# Shaping a minibinder for a nuclease associated modular domain-containing protein

The starting design is a helical minibinder of 67 residues. It lays its first and third helices against strands and loops of its target, a nuclease associated modular domain-containing protein.

Target sequence, possibly a single domain of the protein: MRVKIVKSPDRKKKFRAILEDGRTVDFGASGYSDYTKHKNPSRMRSYVLRHGGRVPKRTIAERDPERIHKMMLDVTSSDKEDWKKSGIDGAGFWSRWYLWGHPTFEGAKKIISKKFGLSFV

Starting design: SQEEEDEETKEYLIEIAKKLKKRAKSPKHKKQFEEIIENAKKMSLEEVMAKPDEIMAGIRAAAKAAQ

Backbone model:
């Protein structure tokens, strides 16, 4: 399935995902930082925990930034949101992966494509 | 540039509407998608950005009606 990310027309949101089947998702609260801005793996882990991520204890204890980033890629389940392919019509999915999956937008797109089989246009 | 990105977005929306029109089985639904496509072609890049959901709302409504 193809997807395009654009600026959200809702001033309260950062982005809109436009799915090839006509669905749209506005996501990312305006005025708040995200992993693509601060590039801090520890803050990214805190976001994932706050949003219900099922983070293993060893991953919570990790202090090396590169290891935190890599280990958190395997945290795909949440008690509060749907972060799997079934959640692609939800803001939680797009925030988790596009804004909090990688310190760059291009890296986030690669992660989403690899994990969920989406194609960015 | 922002103008290039807006044009790409407009073309993507038109492409979605064309694909849904091709898949629509009734003449009524095909006509609804054709009207969306023609209206989108007439919209300036500024209108796409200032009227954020008209094309998408039309696409979603027509797709739902065609279910």
């Amino acid at each position: 399935m193809r997807v395009k990310i654009v600026k959200s027309p809702d001033r309260k949101k950062k982005f809109r995902a436009i799915l090839e089947d006509g669905r749209t998702v506005d996501f990312g609260a305006s005025g708040y930082s995200d992993y693509t801005k601060h590039k801090n793996p520890s803050r990214m882990r805190s976001y994932v925990l706050r949003h219900g991520g099922r983070v293993p204890k060893r991953t919570i204890a990790e202090r090396d930034p590169e290891r935190i980033h890599k280990m958190m890629l395997d945290v795909t389940s949440s008690d509060k949101e749907d972060w799997k392919k079934s959640g692609i019509d939800g803001a939680g999915f797009w925030s988790r992966w596009y804004l909090w999956g990688h310190p760059t937008f291009e890296g986030a797109k690669k992660i989403i494509s690899k994990k969920f089989g989406l194609s960015f246009v | 540039s922002q103008e290039e990105e807006d044009e790409e977005t407009k073309e993507y929306l038109i492409e979605i509407a064309k694909k849904l029109k091709k898949r629509a089985k009734s003449p009524k639904h095909k006509k609804q998608f054709e009207e969306i496509i023609e209206n989108a072609k007439k919209m300036s890049l500024e209108e796409v950005m200032a009227k954020p959901d008209e094309i998408m709302a039309g696409i979603r409504a027509a797709a739902k009606a065609a279910q």

None of these binders has been made or tested, so every structure and binding outcome is computed rather than measured.

On binder helix 1, Y12 hydrogen-bonds to the backbone of target R2, I18 and E20, with T9, L13 and I16 packing nearby. E15 and K19 form salt bridges with target R2 and E20, respectively. On helix 3, M56 and R60 meet target T24. Throughout, residues belong to the binder unless marked as the target's. Each variant is built from and compared with the working design, the best one so far.

## 1. I14→A, I16→V and P52→K

On helix 1, I14 has no steady target contact and I16 rests on target E20. On helix 3, P52 grazes target P9 and R16. Is this variant likely to gain or lose affinity?

Result: It is predicted to lose affinity. No reliable binding arrangement emerges, and the loss cannot be assigned to any one change.

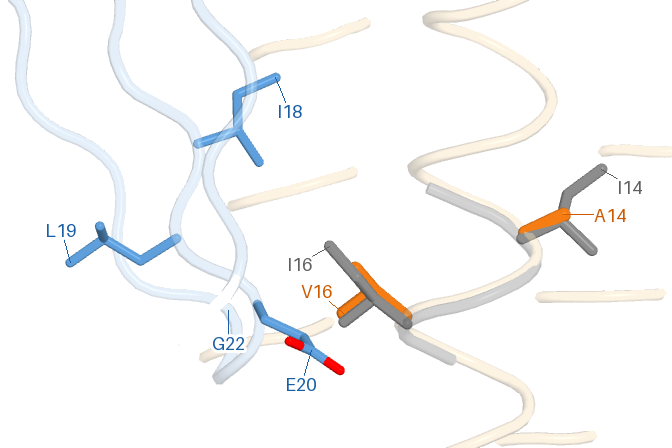
I16→V and I14→A overlaid on the earlier pose near target I18, L19, E20 and G22, with old side chains gray, new ones orange and target residues blue. Each close-up shows one of several predicted models, with close polar atoms joined by dashes; the text goes by what most predictions agree on, which may be fewer bonds.

## 2. T9→Q

T9, on helix 1, lies against target strand residues K4 and V6. Does T9→Q do anything to binding?

Result: Yes, it weakens predicted binding and leaves the binder's placement uncertain. The longer, more polar glutamine may fit poorly where compact threonine sits.

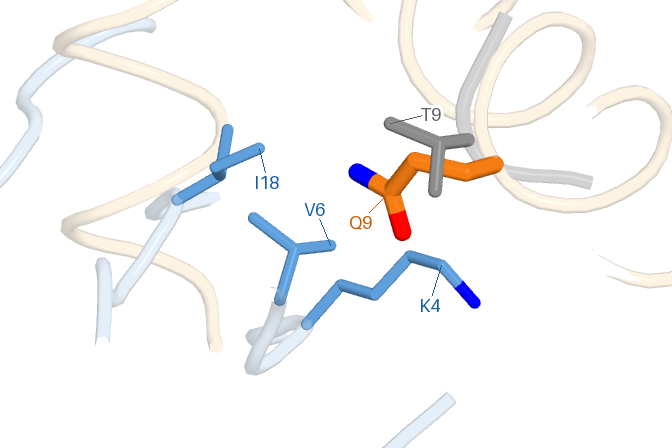
T9→Q overlaid on the earlier pose near target K4, V6 and I18.

## 3. I16→V and P52→K

This variant shortens I16, which touches target E20, and replaces P52, near target P9 and R16. True or false: it binds about as well as the working design?

Result: False; it is predicted to bind worse, with no dependable pose. The loss in variant 1 therefore does not require I14→A.

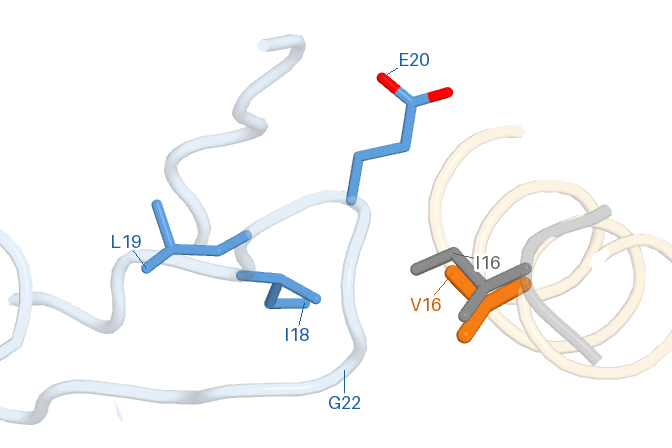
I16→V overlaid on the earlier pose near target I18, L19, E20 and G22.

## 4. L20→K and D53→E

L20 on helix 1 brushes target loop residue D21, while D53 on helix 3 has no steady partner. Which way does binding move with these changes?

Result: Downward, in the prediction. The modelled complex is too uncertain to show whether the added charge or the longer acid is responsible.

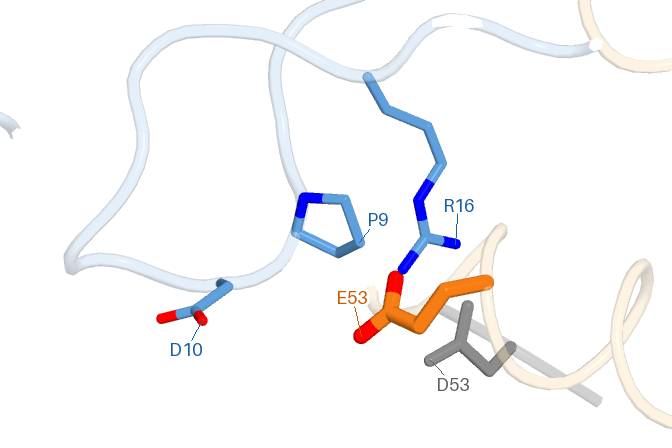
D53→E overlaid on the earlier pose near target P9, D10 and R16.

## 5. T9→I, Y12→V and R60→K

T9 touches target K4 and V6, and R60 hydrogen-bonds to target T24. Besides bonding to the target backbone, Y12 packs against target K4, I18 and V121. Is this variant a stronger or weaker binder?

Result: Weaker, as computed, and without a clear docking position. Valine lacks tyrosine's ring and hydroxyl, a plausible cause, though the other changes may contribute.

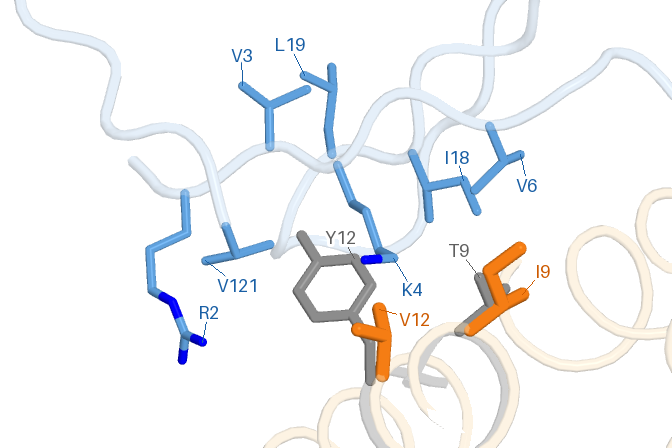
Y12→V and T9→I overlaid on the earlier pose near target R2, K4, V6, I18 and V121.

## 6. E15→I, K19→L and R60→E

E15 pairs with target R2, K19 pairs with target E20 while lying near that same arginine, and R60 bonds to target T24. Is affinity likely to rise or fall?

Result: It is expected to fall, and the binder cannot be placed reliably. Hydrophobic side chains cannot form the helix 1 salt bridges, which may matter, as may the charge reversal at position 60.

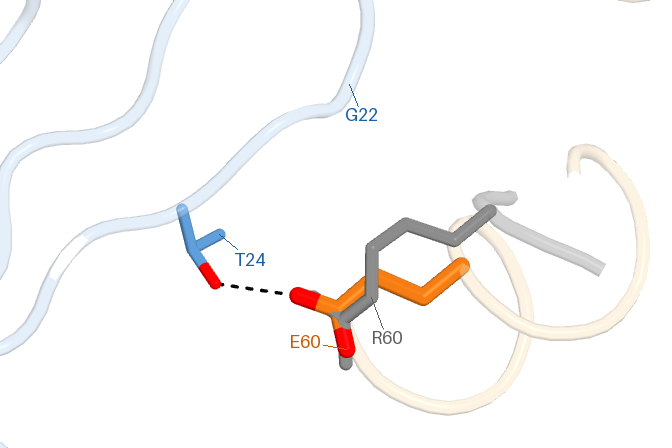
R60→E with target G22 and T24.

## 7. I16→K

I16 leans on E20, an acidic residue in a target loop. Does a lysine here affect binding at all?

Result: Yes, modelled binding weakens, and no convincing pose appears. Branched hydrophobic packing may serve this spot better than a flexible positive side chain, despite the neighbouring acid.

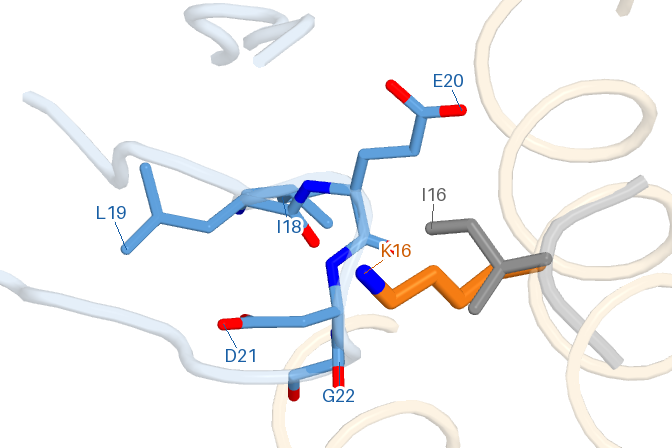
I16→K overlaid on the earlier pose near target I18, E20, D21 and G22.

## 8. I59→T

I59, on helix 3, only just reaches target G22. True or false: the threonine variant and the working design bind about equally?

Result: True, according to the prediction. T59 settles against target G22 and M49 meets target P9, but these contacts bring no clear benefit. The starting design remains the working design.

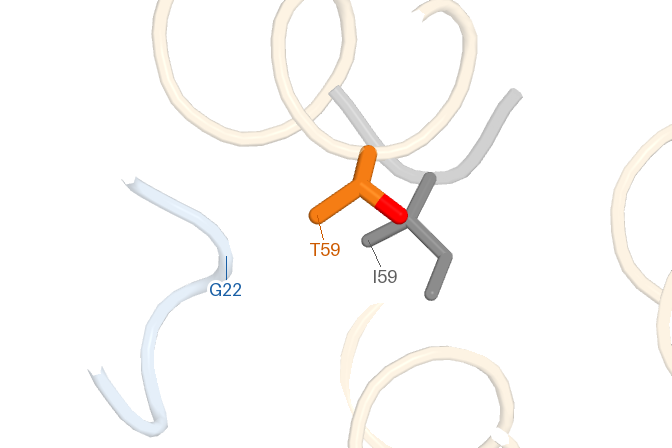
I59→T with target G22.

## 9. I16→V and A57→N

I16 contacts target E20, whereas A57 on helix 3 has no lasting target contact. In which direction does binding move?

Result: Predicted binding moves downward. Without a trustworthy pose, contacts cannot explain the drop, and neither change is kept.

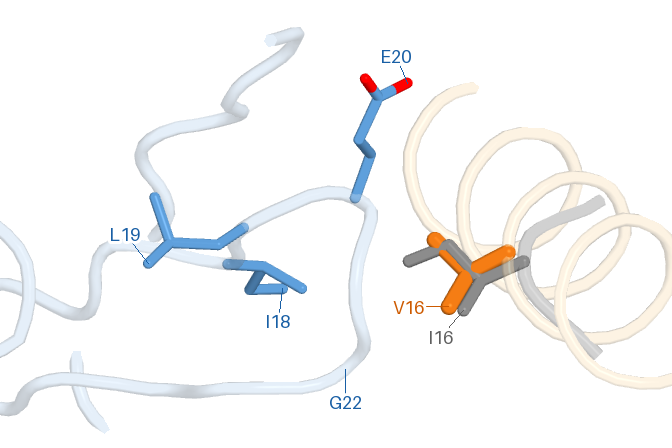
I16→V with target I18, L19, E20 and G22.

## 10. D53→N

D53 has no steady target contact, and asparagine keeps roughly its shape while removing its charge. Is this variant stronger or weaker than the working design?

Result: It is predicted to be stronger and becomes the working design. N53 also lacks a steady partner, but M49 now rests on target P9. That contact also appears in variant 8 without a benefit, so the contacts do not fully explain the gain.

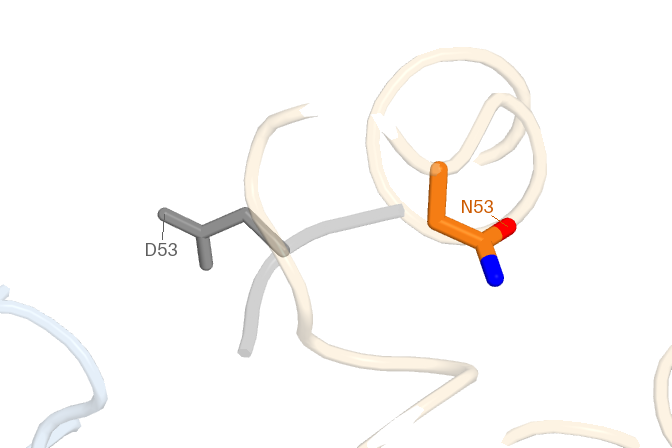
D53→N with the old binder overlaid on the new pose and no target residue close enough to draw.

## 11. I14→A and I59→T

I14 makes no regular contact with the target, and I59 skims target G22. Is affinity likely to be gained or lost when both are replaced?

Result: A large gain is predicted, and both changes are carried forward. T59 forms a backbone-to-backbone hydrogen bond with target T24, bonds to the backbone of target T24 and D89, and packs against the latter. The backbone of I55 also bonds to target T24, and A62 meets target G22.

R60 trades its bond to target T24 for a salt bridge with target D89 and leaves the like charge of target R16, while K19 loses its bridge to target E20. Threonine's hydroxyl plausibly helps seat helix 3. Yet I59→T alone is neutral in variant 8, so the gain seems to involve A14, N53 or both.

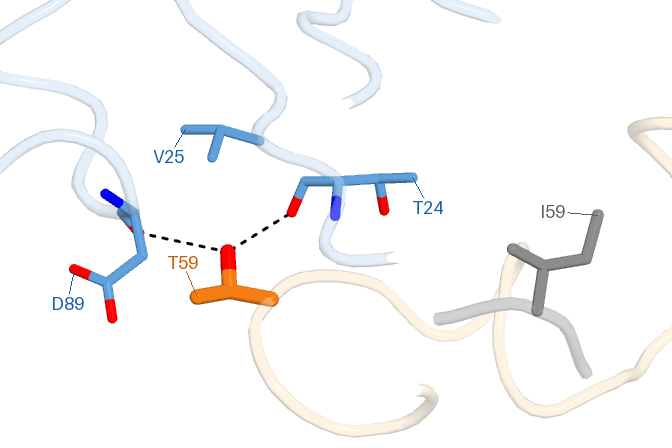
I59→T near target T24, V25 and D89, with the old binder overlaid on the new pose.

## 12. Q32→E and P52→K

Neither Q32 on helix 2 nor P52 steadily touches the target in the working design. Does changing them do anything to binding?

Result: Yes, predicted binding weakens greatly. E32 has no steady partner, K52 bonds to the backbone of target G22, and the binder shifts. K19 regains target E20, M56 meets target G22, and M49 moves from target P9 to target I18. However, Y12 loses its packing against target E20, and L13 against target I18. Loosening helix 1 may cost more than the new contacts return.

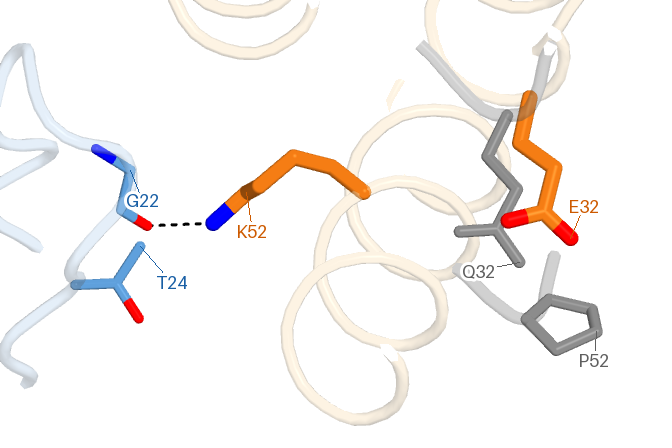
P52→K and Q32→E with target G22 and T24, the old binder overlaid on the new pose.

## 13. I16→M, I55→A and R60→N

I16 sits against target E20, the backbone of I55 bonds to target T24, and R60 pairs with target D89. True or false: this variant roughly matches the working design?

Result: False; computed binding is far worse, with no well-defined placement. Asparagine cannot keep the salt bridge, and the other changes may disturb packing, but their effects cannot be separated.

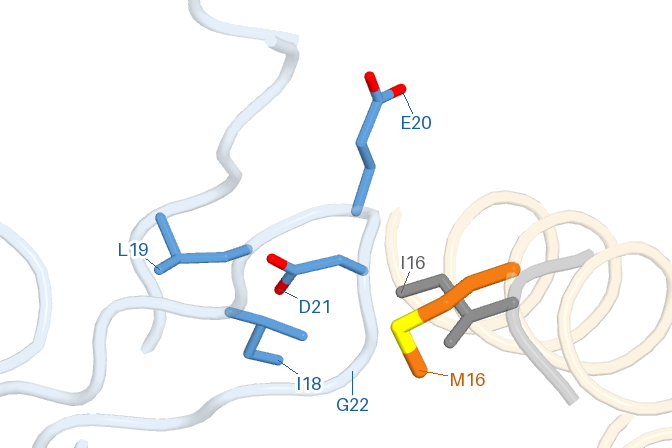
I16→M with target I18, E20, D21 and G22.

## 14. L20→F, M56→L and A63→L

Each old residue makes only glancing contact: L20 with target D21 and G22, M56 with target R16, and A63 with target D21 and R23. Which way does binding go?

Result: Sharply downward, by prediction. F20 keeps the same light contacts, L56 packs against target G22, and L63 has no steady partner. K19 bridges to target E20 and N53 bonds to target T24, but I55 and T59 lose their bonds to that threonine. The altered bulk may unseat helix 3, though the contacts alone do not establish why the drop is so large.

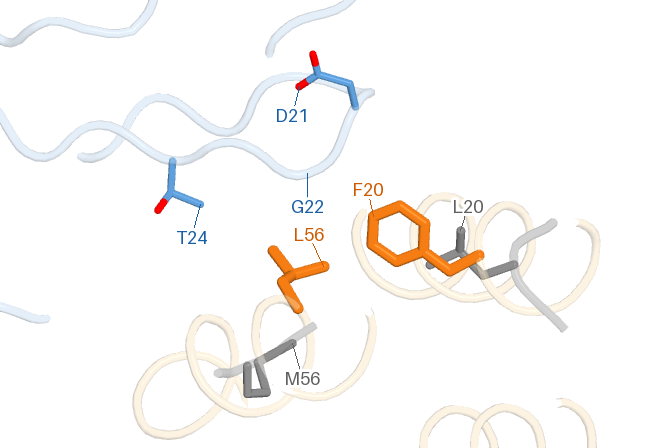
M56→L and L20→F near target D21, G22 and T24, with the old binder overlaid on the new pose.

## 15. E8→D and E15→K

On helix 1, E8 lightly touches target K4, and E15 forms a salt bridge with target R2. Does this variant bind more strongly or more weakly?

Result: More weakly, as modelled. D8 still brushes target K4, while K15 has no steady contact. The lost charge pair is the likelier cause, although neither change is tried alone.

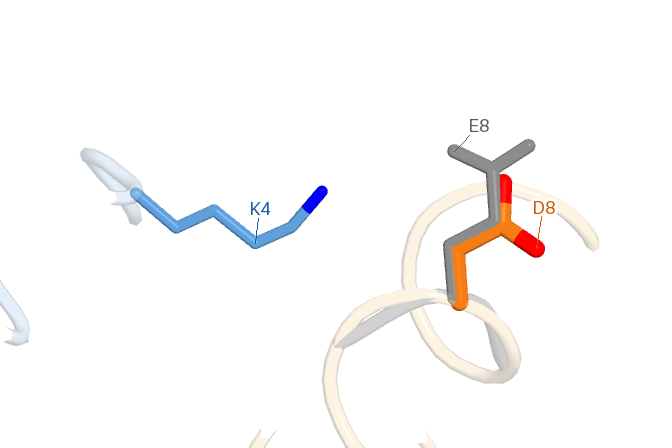
E8→D with target K4.

## 16. I16→V, P52→K and N53→D

I16 packs against target E20, while P52 and N53 lack steady partners. N53→D restores the starting residue. Is this variant likely to gain or lose affinity?

Result: It is predicted to gain affinity, and all three changes are kept. V16 still rests on target E20, K52 bonds to the backbone of target G22, and D53 forms a salt bridge with target R16. K19 recovers its bridge to target E20, and L20 packs against target G22. Together these may outweigh the bonds that I55 and T59 lose to target T24, which are evidently dispensable here.

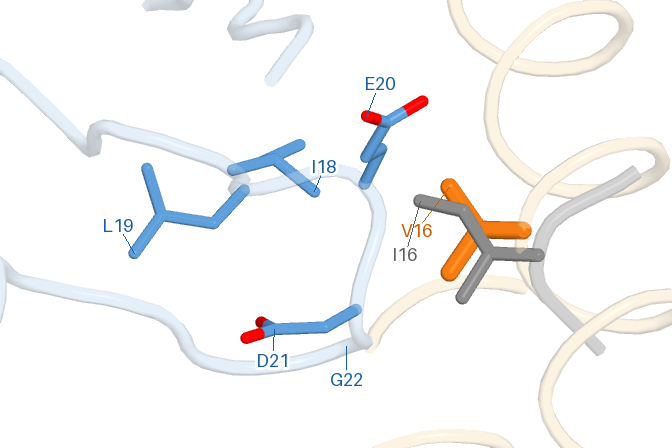
I16→V with target I18, E20, D21 and G22.

## Which design comes out best?

Variant 16 is the best overall: SQEEEDEETKEYLAEVAKKLKKRAKSPKHKKQFEEIIENAKKMSLEEVMAKKDEIMAGTRAAAKAAQ

It carries I14→A, I16→V, P52→K and I59→T, and is predicted to bind far better than the start, with a confidently modelled interface. Only I59→T separates it from variant 1, which fares worse than the start. A change that is neutral alone is thus decisive alongside the other three, although T59's final contacts do not explain why.

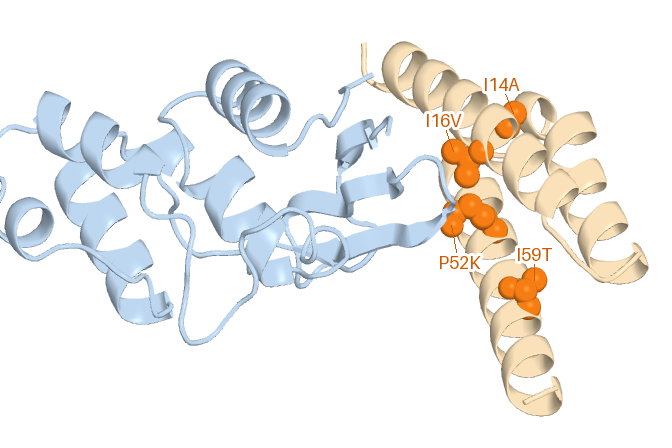
The whole final complex, with the target pale blue, the binder pale orange and side chains that differ from the start as orange spheres.

## What does this target want from a binder?

The predictions favor an interface carried mainly by helix 1. At its centre, Y12 offers an aromatic ring for packing and a hydroxyl for the target backbone at R2, I18 and E20. Around it, compact T9 meets target K4 and V6, while aliphatic L13, V16 and L20 cover target I18, E20 and G22, respectively. An acid at position 15 pairs with target R2, and a base at 19 with target E20.

On helix 3, they favor hydrophobic M49 against target P9, the hydrogen-bond donor K52 at target G22, and acidic D53 beside target R16. These preferences depend on context: V16 and K52 appear in an improved design only together, and alongside A14, D53 and T59.

The clearest things to avoid are glutamine at 9 and lysine at 16, each predicted to weaken binding alone. Combined changes also argue, less firmly, against shrinking Y12, removing the acid at 15, replacing R60, or adding bulk at 20 and 63.